# Tuning a minibinder against a Paraburkholderia HPr domain-containing protein

Target sequence: MVDALIRVTARWGVDETVAAEFAATAATFASDVICTANGRHVNGKDAMSVMSLRARRDTPVRILVAGPDERDALHALSAILSASKCGALQYMQPRPRCTPAIAER

Starting binder, 75 residues: SNESIKEKLIRQLEEKADDAKERIRDYWSEHQLKNFDKWIETQKKKIKKMSDDEARGFVKLVFKVIDIIIKRALS

The target's site centers on a helical face of small side chains, A20, A23, A24 and A27, with M48 nearby and the acidic E16, E21 and D46 around it. From binder helix 3, V65, I68 and I69 cover much of this face, F58 and L61 meet target M48, and K64 pairs with target E16. From binder helix 2, N35, W39 and K46 reach target residues around T28 and K45.

All structures and outcomes here come from computation, not from experiment. Each step mutates the template, meaning the best binder so far.

## Step 1: K46F + F58Y

Is K46F + F58Y something I'd regret ordering? Probably; predicted binding gets far worse. Binder K46 has a salt bridge to target D46 and a hydrogen bond to target S49, neither of which phenylalanine can form. No reliable complex emerges, and the effect of changing F58, beside target M48, cannot be separated.

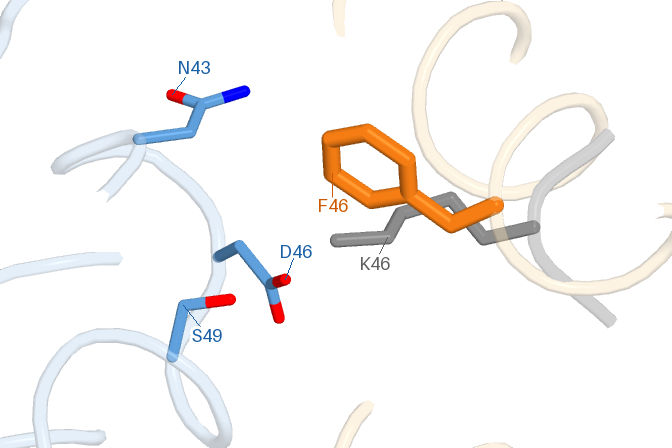
K46F beside target N43, D46 and S49, with the old side chain gray, the new one orange and target residues blue. Here and below, any dashes link polar atoms that lie close in one sampled model; the text goes by what most predictions agree on, which may be fewer bonds.

## Step 2: R72A

Is R72A expected to keep, gain or lose binding? It is likely to lose a great deal. Binder R72, in helix 3, only grazes target A24 and T25, yet with alanine the binder cannot be placed confidently. Such light contacts do not explain the loss.

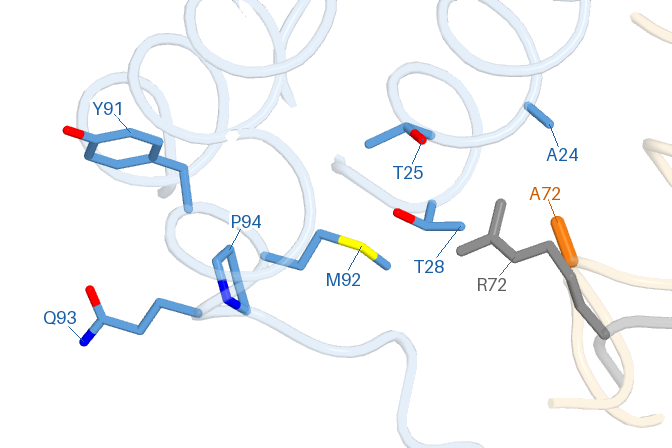
R72A near target A24, T25 and T28.

## Step 3: R72D

Does R72D strengthen, weaken or preserve binding? It weakens it greatly, by this estimate. The binding mode is again uncertain; an acid here may be repelled by target E21.

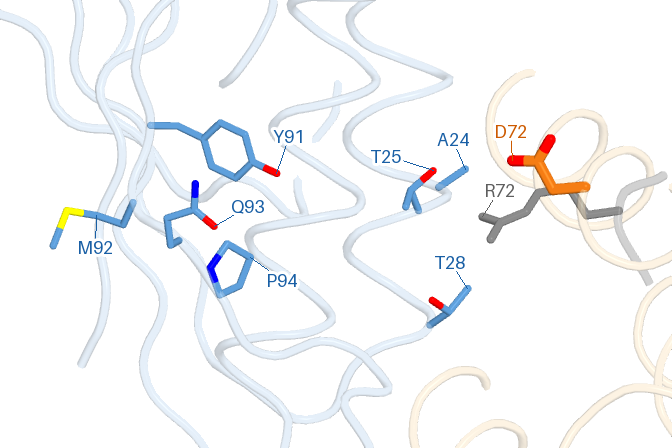
R72D near target A24, T25 and T28.

## Step 4: K46R

How does K46R compare with the template in predicted affinity? It falls far short. Arginine keeps the charge but gives no dependable complex, suggesting that lysine's size and shape matter in reaching target D46 and S49.

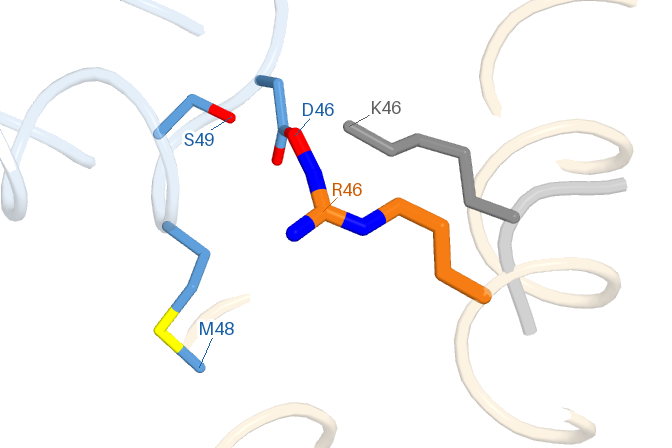
K46R beside target D46, M48 and S49.

## Step 5: L61A + R72N

Is L61A + R72N a weaker or stronger partner? Much weaker, the prediction suggests. Binder L61 rests against target E16, A47 and M48, where alanine would probably leave a gap. Either mutation could account for the unsettled placement.

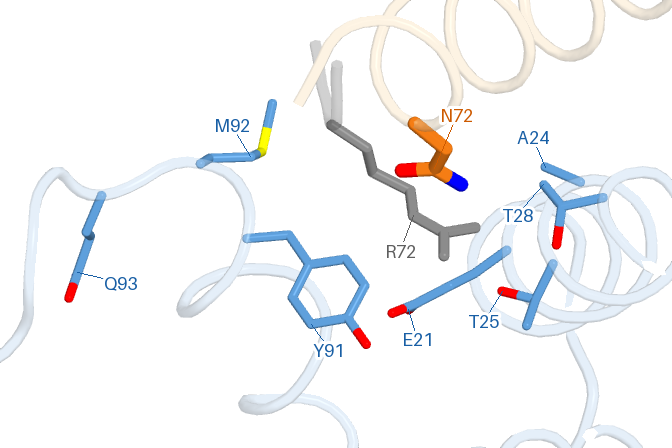
R72N near target E21, A24 and T25.

## Step 6: K64M

Does K64M weaken predicted binding? Yes, severely. Binder K64 lies against target E16 and A20, forming a salt bridge with the glutamate. Methionine has similar reach but no charge, which may be why no convincing complex forms.

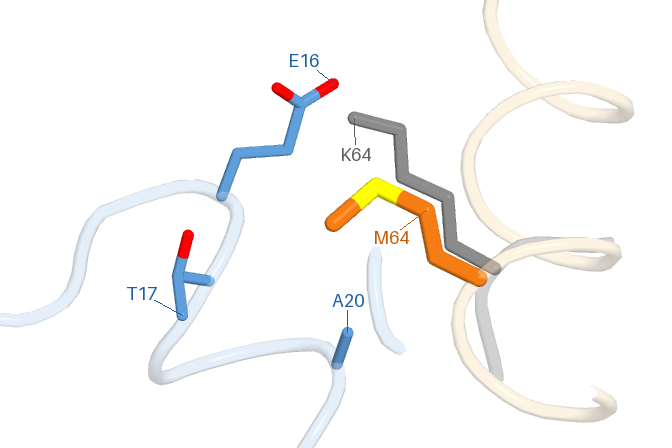
K64M beside target E16, T17 and A20.

## Step 7: R72I + A73H

Would I regret ordering R72I + A73H? Probably; computed binding drops sharply. Binder A73 has no regular target contact, and the variant's docking is unresolved. Losing the charge at 72 is a plausible cause, though the histidine may contribute.

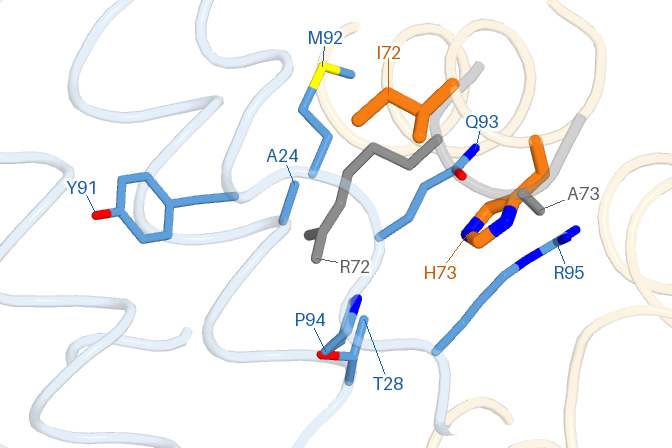
R72I + A73H laid onto the earlier design's pose, near target A24, T28 and Y91 to R95.

## Step 8: F58K

Should F58K be expected to keep, gain or lose binding? It is likely to keep it. Lysine retains phenylalanine's contact with target M48 and adds a salt bridge to target D46, so the aromatic ring seems dispensable. Without a clear gain, the template stays.

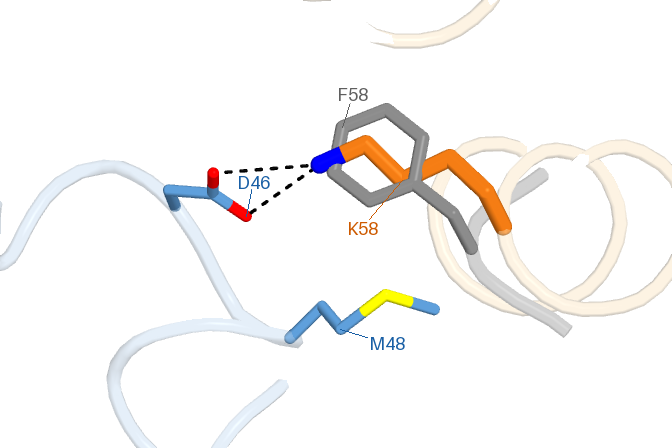
F58K beside target D46 and M48.

## Step 9: R72Y + S75D

What is the best estimate for R72Y + S75D: strengthened, weakened or preserved binding? Greatly weakened, as modelled. Binder S75, at the chain's end, holds no lasting contact, and the variant finds no clear placement. Both mutations make the binder more negative, perhaps a poor match for this acidic site.

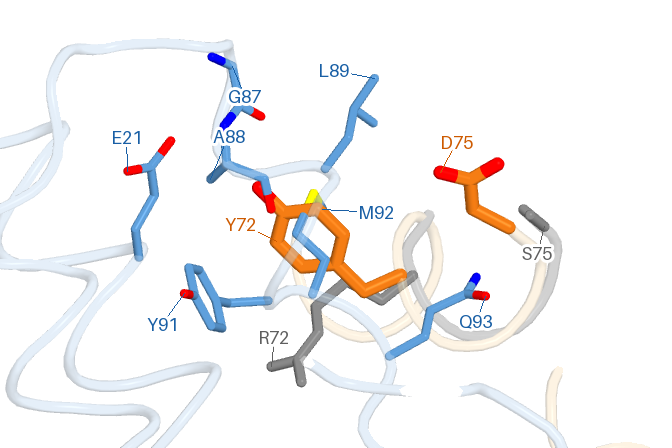
R72Y + S75D laid onto the earlier design's pose, near target E21, L89 and Y91.

## Step 10: G57M + R72K

How does G57M + R72K compare with the template in computed affinity? It matches closely. Binder K72 gains a salt bridge to target E21 and a hydrogen bond to target T25, while M57, like the glycine, only brushes target M48. Binder W39 loses its packing against target K45, possibly offsetting the gains. Neither mutation is kept.

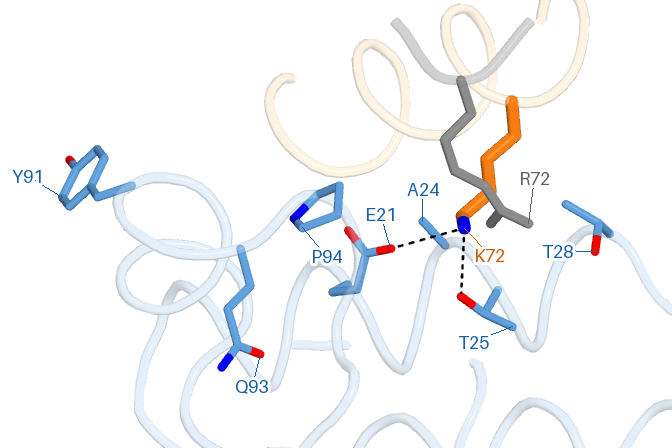
R72K near target E21, A24 and T25.

## Step 11: K71Q + A73K

Does K71Q + A73K make a weaker or stronger partner? Far weaker, by prediction. Neither original helix 3 residue touches the target consistently, and the variant has no trustworthy placement, so contacts leave this unexplained.

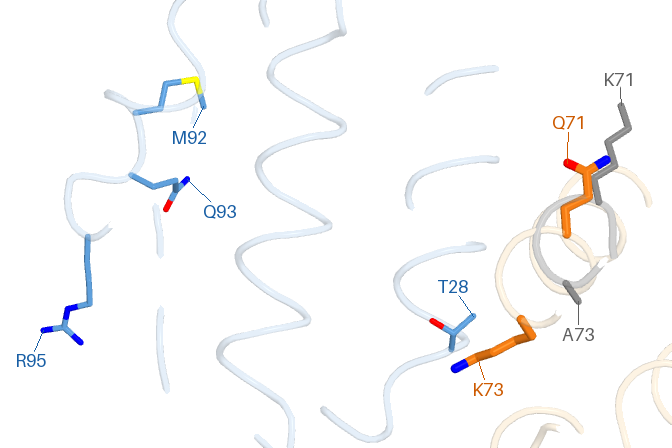
K71Q + A73K near target T28, M92, Q93 and R95.

## Step 12: L61M

Does L61M weaken modelled binding? No, it is predicted to strengthen it. Methionine meets the same target residues as leucine: E16, A47 and M48. Its flexible, unbranched chain may fit them more comfortably, though the contacts alone do not show why. L61M enters the template.

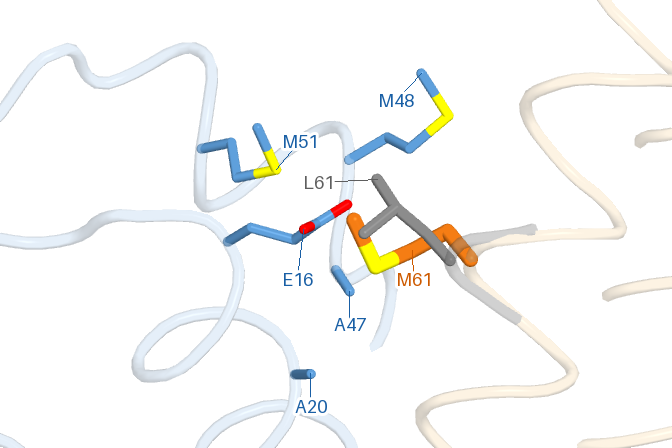
L61M among target E16, A47, M48 and M51.

## Step 13: K64M

With M61 in place, is K64M an order I'd regret? Probably; expected binding is far worse. Binder M64 lies against target E16 and A20, but the salt bridge to E16 is gone. Nonpolar contact apparently cannot replace the charge.

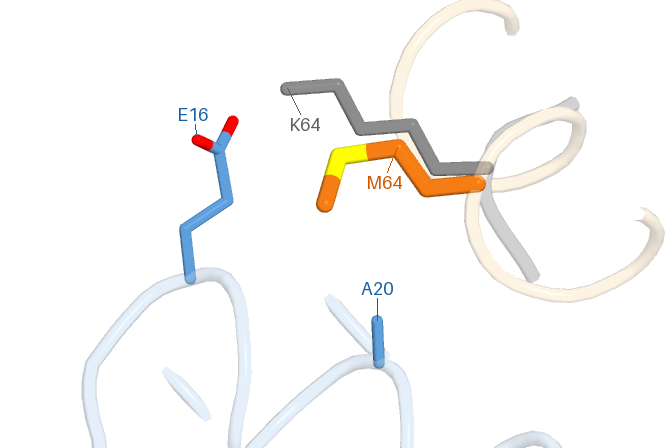
K64M beside target E16 and A20.

## Step 14: K64M + R72K

Is K64M + R72K expected to keep, gain or lose binding? It is likely to lose heavily. Binder position 72 trades the template's hydrogen bond to target T25 for a salt bridge to target E21, while position 64 again loses its bridge to target E16. Given step 13, K64M is the likelier cause.

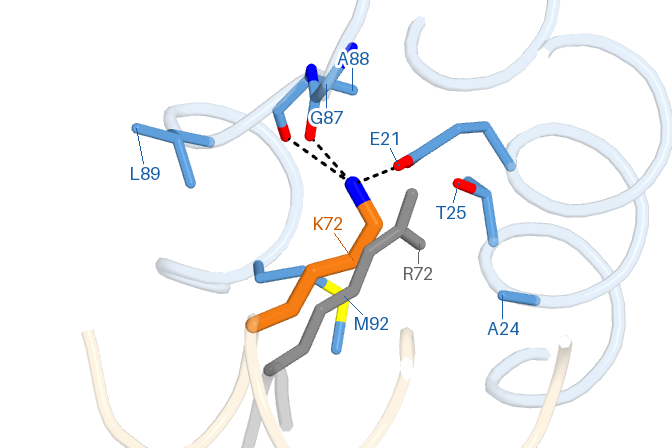
R72K near target E21, A24 and T25.

## Step 15: R72V

Would R72V strengthen, weaken or preserve binding? It weakens it sharply, by this estimate. Short, nonpolar valine cannot reproduce the arginine's hydrogen bond to target T25, and the complex becomes uncertain.

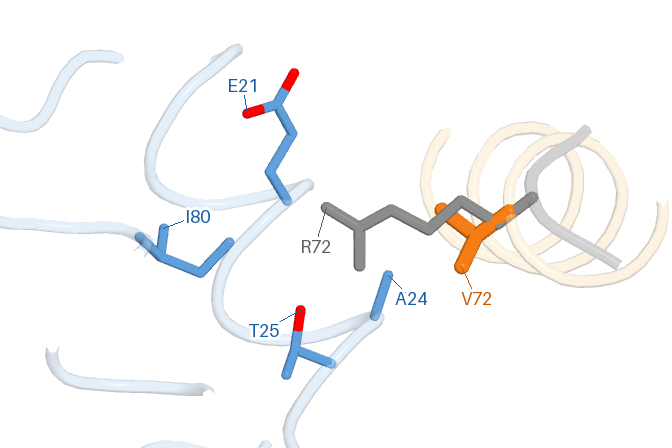
R72V laid onto the earlier design's pose, near target E21, A24, T25 and I80.

## Step 16: N35K

Where does N35K stand against the template in predicted affinity? Far below it. Binder N35 hydrogen-bonds to the backbone of target T28 and nestles against target F29 and A30. Lysine, which yields no reliable docking, is probably too long for that arrangement.

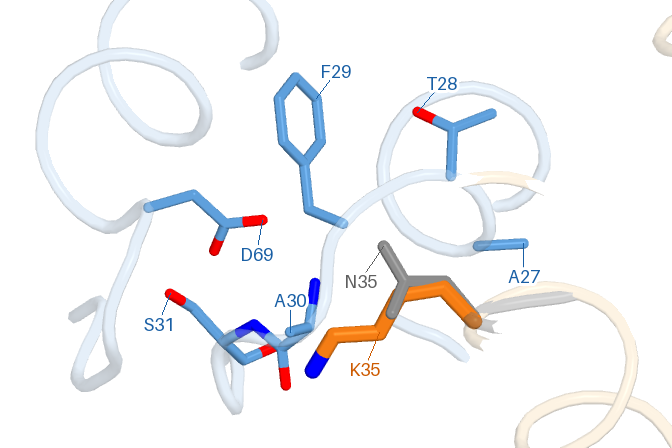
N35K laid onto the earlier design's pose, near target T28, F29 and A30.

## Step 17: E54M + F58Q

Is E54M + F58Q a weaker or stronger partner? Stronger, it appears from the prediction. Binder Q58 keeps the contact with target M48 and adds a hydrogen bond to target D46, although binder M61 loses touch with target A47. Position 54 makes no stable contact before or after, but removing its negative charge could help, so neither mutation earns sole credit. Both enter the template.

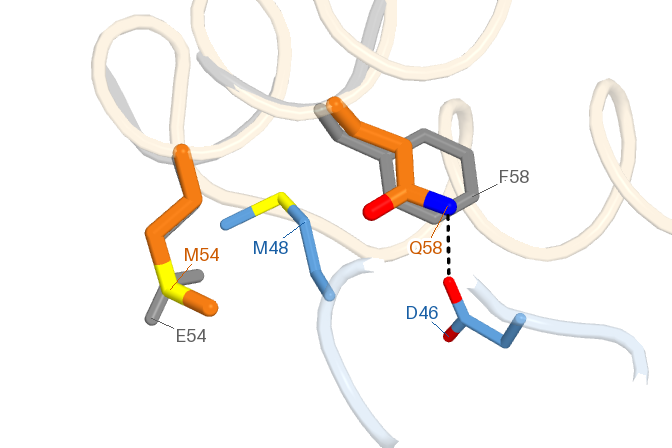
E54M + F58Q with target D46 and M48.

## Step 18: K71R

Does K71R weaken binding? No, predicted binding looks unaffected. Lysine has no consistent contact here and arginine merely skims target E21. The template keeps K71.

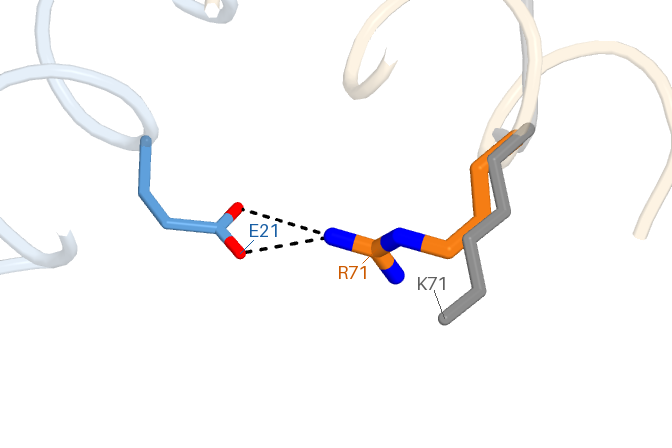
K71R near target E21.

## Step 19: K8R

Is K8R something I'd regret ordering? Not really; computed binding is about the same. Neither side chain engages the target from this spot in binder helix 1, and the mutation is not kept.

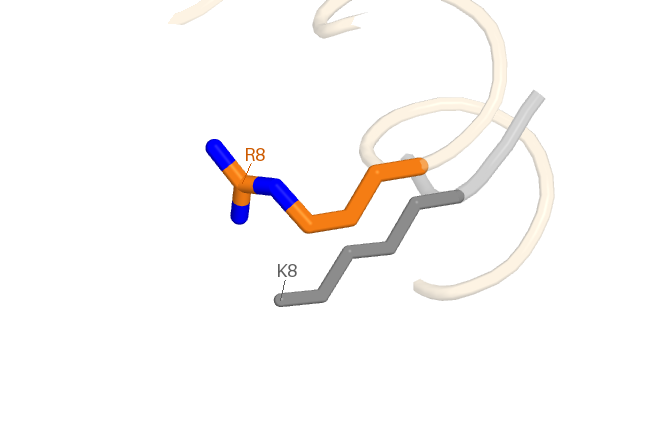
K8R, with no target residue close enough to draw.

## The resulting design

The best design carries E54M + F58Q + L61M and is predicted to bind far better than the start, with a confidently modelled interface.

Final sequence: SNESIKEKLIRQLEEKADDAKERIRDYWSEHQLKNFDKWIETQKKKIKKMSDDMARGQVKMVFKVIDIIIKRALS

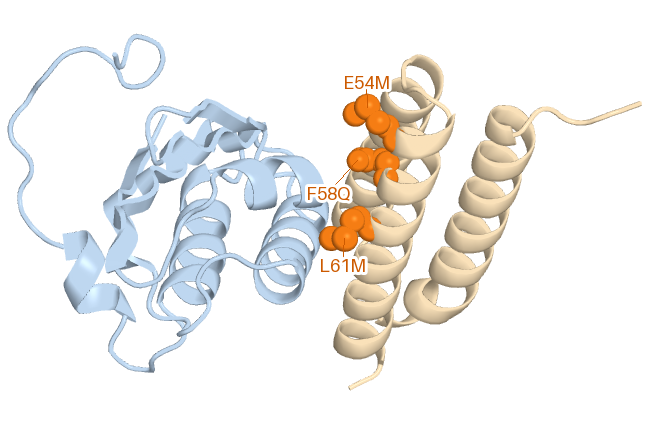
The final complex, with the target pale blue, the binder pale orange and side chains that differ from the start as orange spheres.

## What this target wants

The predictions favor a nonpolar center with polar or positive edges. Binder V65, I68 and I69 cover the target's alanine face, W28 meets target T28, and W39 meets target A27 and K45, though none of these is tested by mutation. Methionine is preferred over leucine at binder 61, where it ends up against target E16, M48 and M51.

At the edges, the predictions favor binder N35 for the backbone of target T28, K46 for target D46, and a long polar residue at 58 that reaches both target D46 and M48, best seen as Q58 alongside M54. They also favor K64 near target E16, although that salt bridge is absent from the final model, and arginine or perhaps lysine at 72 for target E21 and T25.

They argue against removing the positive charge at binder 64 or 72, putting lysine at 35, or assuming that arginine can stand in for K46.